Scientist: The target is an HTH LuxR-type domain-containing protein from Paracoccaceae. The site is a largely hydrophobic face of its helices, edged by polar loops, and the binder is a 77-residue helical miniprotein.

The target sequence is MTALPPNAFTAHGSMGLHVMAAMAHFGTSRLSEREAEVAQLILQGHSSKVIARMLGNSPETVKVFRKRIHTKLGLATSAELFSLFLAALCAAPHGSTDDPLIHLN

The starting binder is QTLQEIFDEFFEKMQPEFDEVLEKIEDSDDAEEKKNLLKTFFDEFVKKEAEVKLEGKEKALELLEVYFEIFAENVAN

Colleague: All structures and binding outcomes here are computed predictions, not measurements.

Scientist: In the binder's first helix, Q15 touches target E80; in its third, L63 touches target M15, L89 and C90. What does Q15→H + L63→N do to binding?

Colleague: It greatly enhances predicted binding and becomes the incumbent, the design to beat. H15 meets target A79, while N63 keeps leucine's partners. Binder Q4 now touches target A87 and binder D8 hydrogen-bonds to target S83, so the first helix may sit better, though neither mutation can be credited alone.

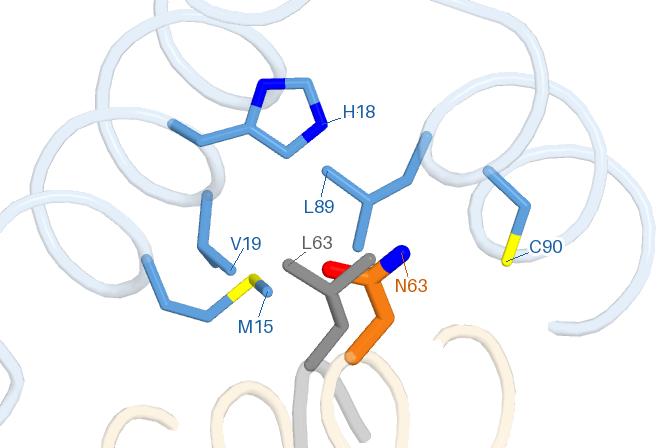
L63→N beside target M15, L89 and C90, with the old side chain gray, the new orange and target residues blue. The close-ups each come from a single predicted structure, whose polar contacts are dashed; the text counts only contacts that most of the models share.

Scientist: Binder L3 and F7 cover target C90, E26 touches target S47, and F71 lies against target L43, Q44, G45 and F82. Does L3→A + F7→L + E26→A + F71→M improve or spoil binding?

Colleague: It spoils predicted binding badly, leaving no reliable pose. Shrinking both residues over target C90 may loosen that end, but the other mutations could contribute.

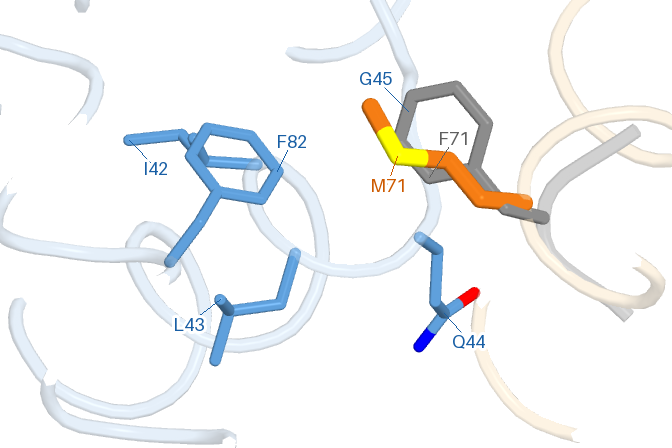
F71→M beside target L43, Q44, G45 and F82.

Scientist: Binder F11 rests on target F82, S83 and L86. Would F11→Y + E26→I hurt the grip?

Colleague: Yes, the predicted grip is far weaker, with no convincing placement. Tyrosine may bury a hydroxyl without a partner, and isoleucine cannot hydrogen-bond near target S47.

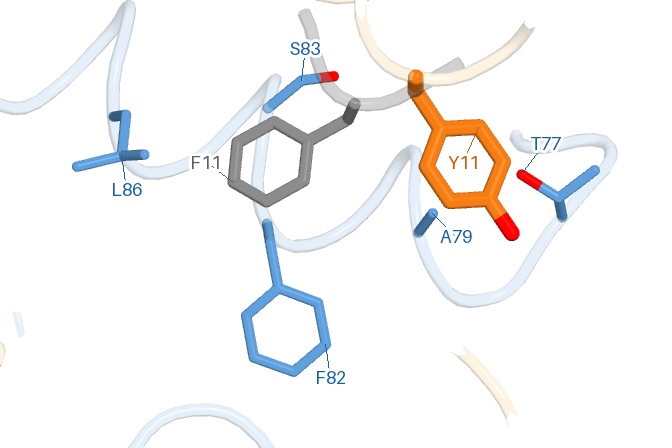
F11→Y, overlaid on the earlier design's pose, beside target F82, S83 and L86.

Scientist: Binder I70 touches target A8 and V19, and N74 hydrogen-bonds to target Q44's backbone. Consider I70→S + N74→L. Does it raise, lower or preserve binding?

Colleague: It lowers predicted binding sharply, and the pose becomes uncertain. The pair plausibly mismatches both spots, putting a polar group on a hydrophobic patch and a hydrocarbon where a hydrogen bond sits.

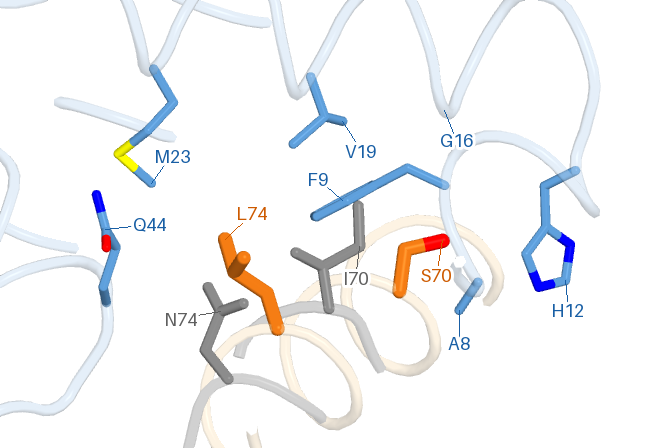
I70→S + N74→L beside target A8, V19 and Q44.

Scientist: Binder F18 touches target F82, and N63 sits among target M15, L89 and C90. Is binding diminished with F18→M + N63→F?

Colleague: Yes, greatly, in the prediction, and no dependable pose emerges. A ring may be too bulky at position 63, though that mutation isn't isolated.

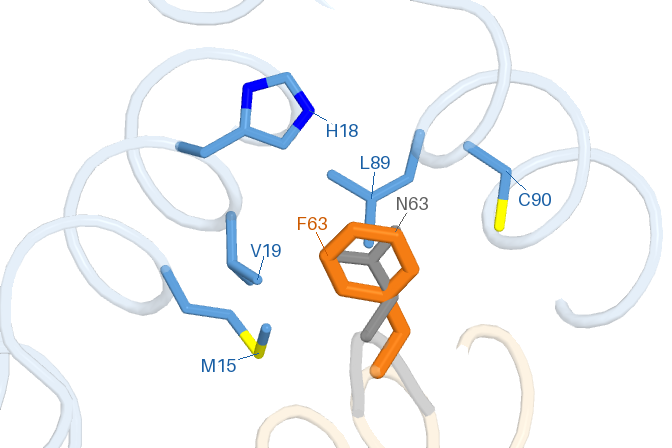
N63→F beside target M15, L89 and C90.

Scientist: Binder Q4 touches target A87, and F11 lies on target F82, S83 and L86. Does Q4→F + F11→L improve binding?

Colleague: No, predicted binding is far worse, without a trustworthy pose. Leucine may underfill F11's space, or the new ring may crowd target A87.

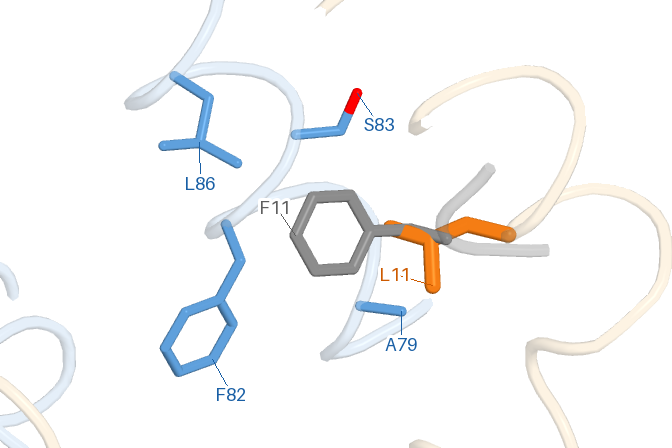
F11→L beside target F82, S83 and L86.

Scientist: Binder E26 borders target S47. Binder Y67 reaches target V19, M23, L43, F82, F85 and L86, and hydrogen-bonds to L43's backbone. What follows from E26→D + Y67→I?

Colleague: Much reduced predicted binding, and no clear docking. Isoleucine lacks tyrosine's reach and hydroxyl, so it probably cannot fill that pocket.

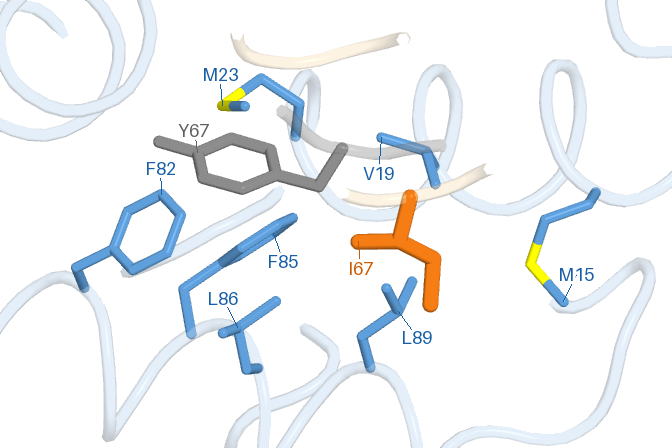
Y67→I beside target V19, M23, F82, F85 and L86.

Scientist: Binder D19 grazes target S78, and F71 covers target L43 through G45, plus F82. Does D19→V + F71→M help or harm binding?

Colleague: It helps predicted binding, giving a new incumbent. V19 makes no lasting contact, and M71 keeps only target Q44 and G45. Binder E12 gains a hydrogen bond to target T77, and binder F7 a backbone one to target S83, so the benefit may be indirect.

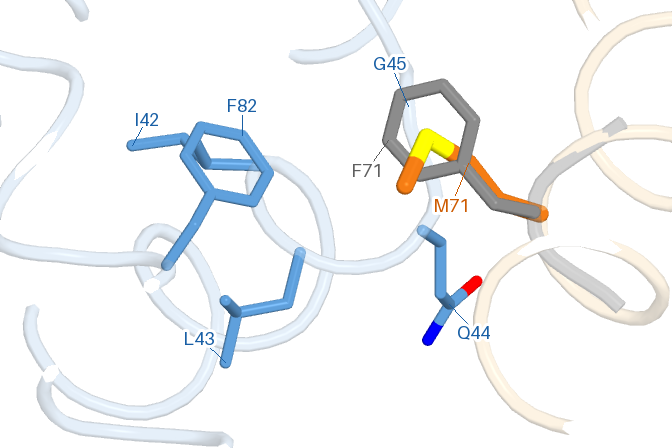
F71→M beside target L43, Q44, G45 and F82.

Scientist: Binder N63 now touches target L89 and C90, and N74 touches target Q44. Would N63→L + N74→S weaken the grip?

Colleague: No, it improves the predicted grip, and both mutations carry forward. L63 adds target M15 and H18, while S74 hydrogen-bonds to target Q44 and H46. Each seems suited to its surroundings, leucine to a hydrophobic patch and serine to a polar edge.

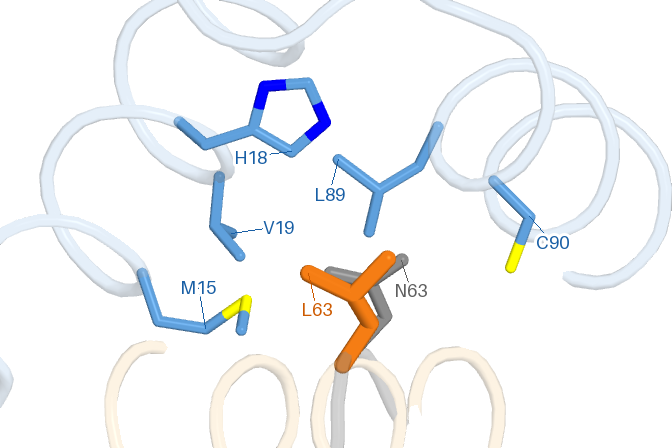
N63→L beside target M15, H18, L89 and C90.

Scientist: Binder H15 touches target A79, and the terminal N77 brushes target P5. Does H15→A + N77→Q raise, lower or preserve binding?

Colleague: It roughly preserves predicted binding, so the incumbent stays. A15 only skims target A79, and Q77 has no stable partner. Neither original side chain appears essential.

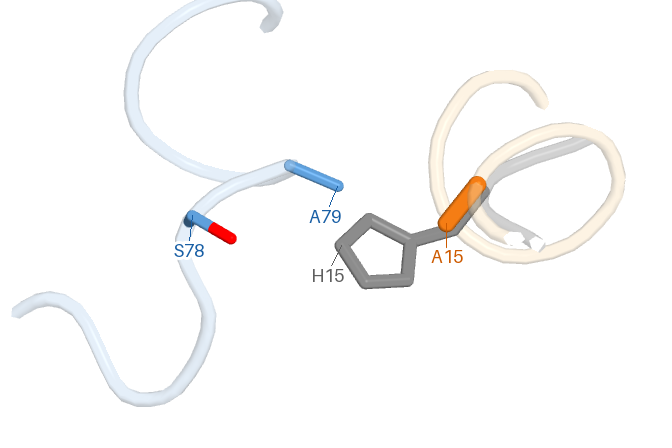
H15→A beside target S78 and A79.

Scientist: Binder F7 lies across target S83, L86, A87 and C90, and E69 touches target H12. Does F7→Y + E69→Q diminish binding?

Colleague: No, predicted binding is about level, and neither is adopted. Y7 keeps the same contacts, presumably because the ring remains. Q69 adds a hydrogen bond to target H12 without evident benefit.

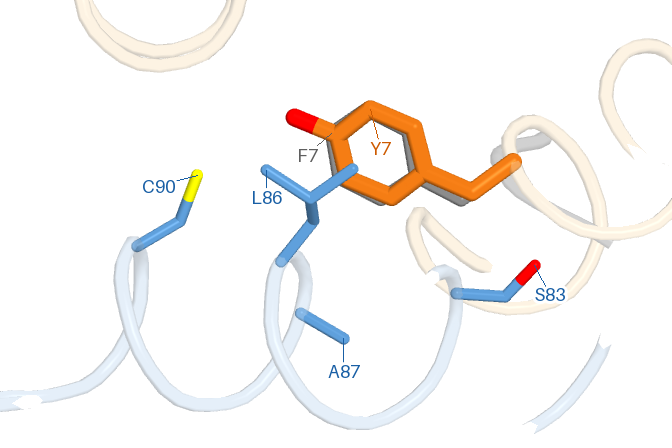
F7→Y beside target S83, L86, A87 and C90.

Scientist: Binder Q4 touches target A87, and E12 hydrogen-bonds to target T77, near the like-charged target E80. Does Q4→I + E12→L improve binding?

Colleague: No, it makes predicted binding much worse. I4 adds target L104, but L12 loses its hold, and binder E26 loses a salt bridge to target K49. Those polar links may outweigh any relief from repulsion.

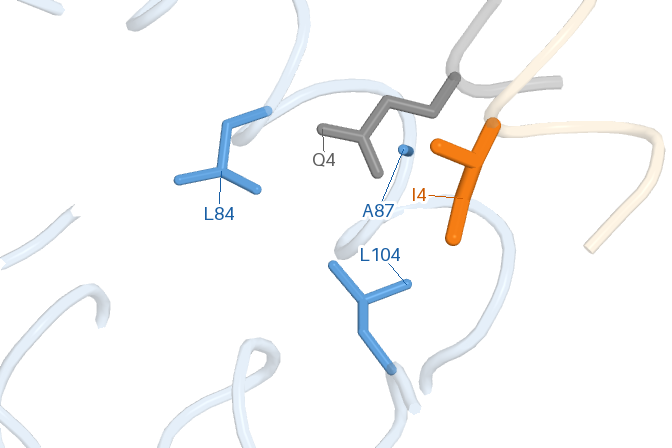
Q4→I beside target L84, A87 and L104.

Scientist: Binder Y67 fills the pocket around target F82 and F85, and M71 touches target Q44 and G45. What is the consequence of Y67→A + M71→F?

Colleague: A large drop in predicted binding, with no credible pose. Earlier incumbents carry F71, so the emptied tyrosine pocket is the likelier cause.

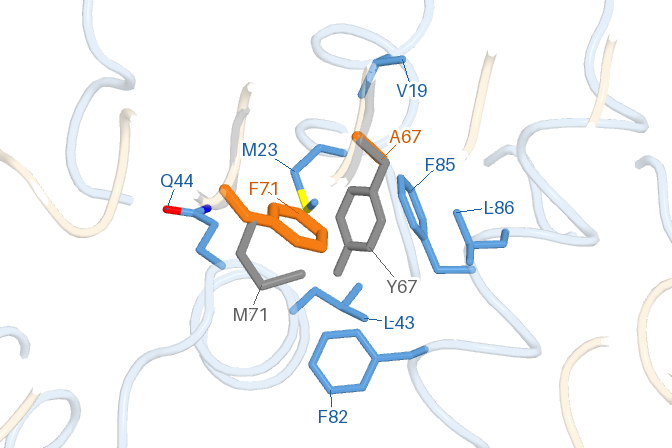
Y67→A + M71→F beside target L43, Q44, F82 and F85.

Scientist: Binder F7 spans target S83 to C90, and E26 pairs with target K49. Does F7→Q + E26→D improve or spoil binding?

Colleague: It spoils predicted binding severely. D26 keeps the salt bridge and hydrogen-bonds to target S47. Q7 touches target L86 and bonds to A87's backbone, but loses target S83 and C90, which points to the missing ring.

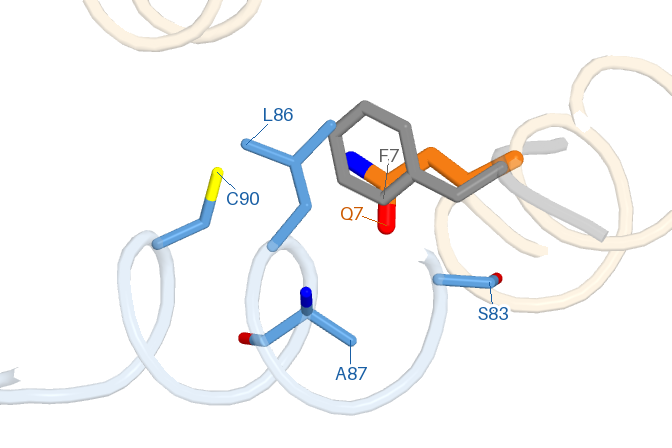
F7→Q beside target S83, L86, A87 and C90.

Scientist: Binder Q4 touches target A87, I25 has no regular partner, A60 grazes target C90, and S74 bonds to target Q44 and H46. Would Q4→E + I25→L + A60→P + S74→N hurt?

Colleague: Yes, predicted binding weakens greatly. E4 keeps target A87, L25 brushes the target loop, and P60 meets target C90, which binder L3 loses. N74 lacks serine's hydrogen bonds, and proline may distort the third helix, but blame is hard to assign.

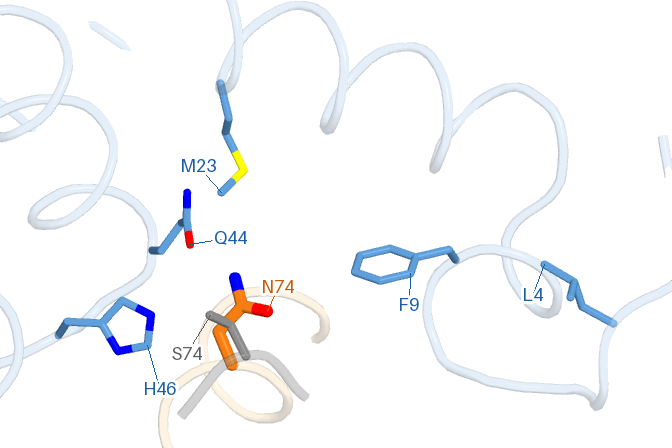
S74→N beside target Q44 and H46.

Scientist: Binder F18 touches target F82, E26 meets target S47 and K49, K34 is off the interface, and V66 touches target H12, M15 and V19. Consider F18→L + E26→D + K34→R + V66→T. Which way does binding go?

Colleague: Predicted binding rises, making this the incumbent. L18 and T66 keep their partners, R34 has none, and D26 hydrogen-bonds to target S47 but loses the salt bridge. Binder H15 gains target F82. These small shifts don't clearly explain the gain.

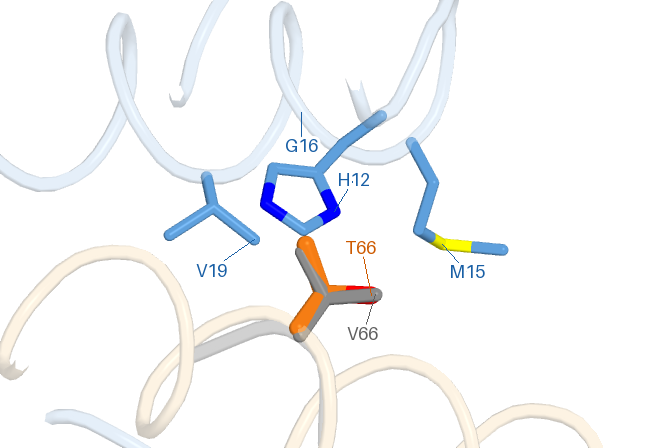
V66→T beside target H12, M15 and V19.

Scientist: Neither binder F10 nor K59 holds a steady target contact. Is binding diminished with F10→L + K59→R?

Colleague: Yes, predicted binding falls steeply. L10 stays off the target and R59 just reaches target M15, but the pose shifts, and binder F7 and D8 lose contacts with target S83. Perhaps F10 supports the binder's own fold.

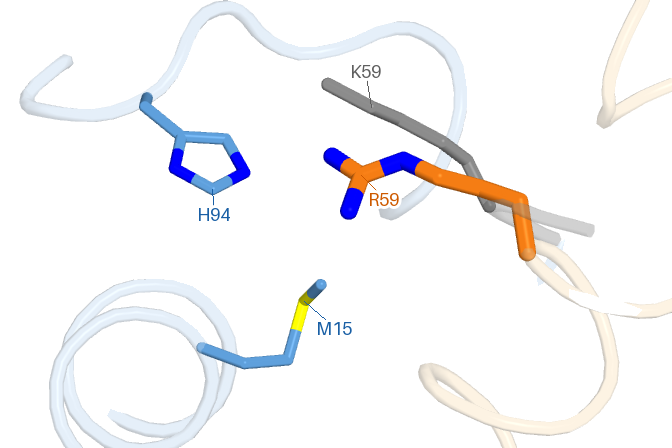
K59→R beside target M15 and H94.

Scientist: Which design is best overall?

Colleague: The one carrying Q15→H + F18→L + D19→V + E26→D + K34→R + V66→T + F71→M + N74→S, with position 63 back to leucine. Its modelled interface is confident, and its predicted binding far exceeds the start's.

Its sequence is QTLQEIFDEFFEKMHPELVEVLEKIDDSDDAEERKNLLKTFFDEFVKKEAEVKLEGKEKALELLETYFEIMAESVAN

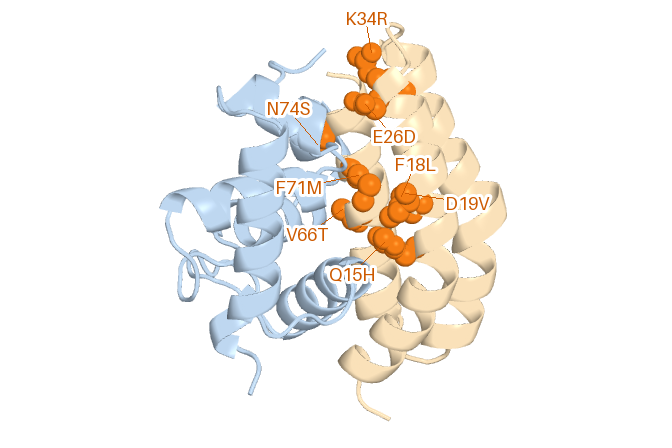
The final complex, with the target pale blue, the binder pale orange and side chains differing from the start as orange spheres.

Scientist: What does this target want from a binder?

Colleague: The predictions favor an aromatic core: binder Y67 in the pocket by target L43, F82 and F85, F11 against target F82 and L86, and phenylalanine or tyrosine at binder position 7. Around it, they favor hydrophobic L3, L63 and I70 on the binder, with polar D8, E12, D26 and S74 facing target S83, T77, S47 and Q44 respectively.

They disfavor shrinking those aromatics, hydrophobic replacements at the polar rim, a ring at binder position 63 and proline at 60. Even the noncontacting binder F10 may be worth keeping. Since these mutations come in groups, each single-position preference remains an inference.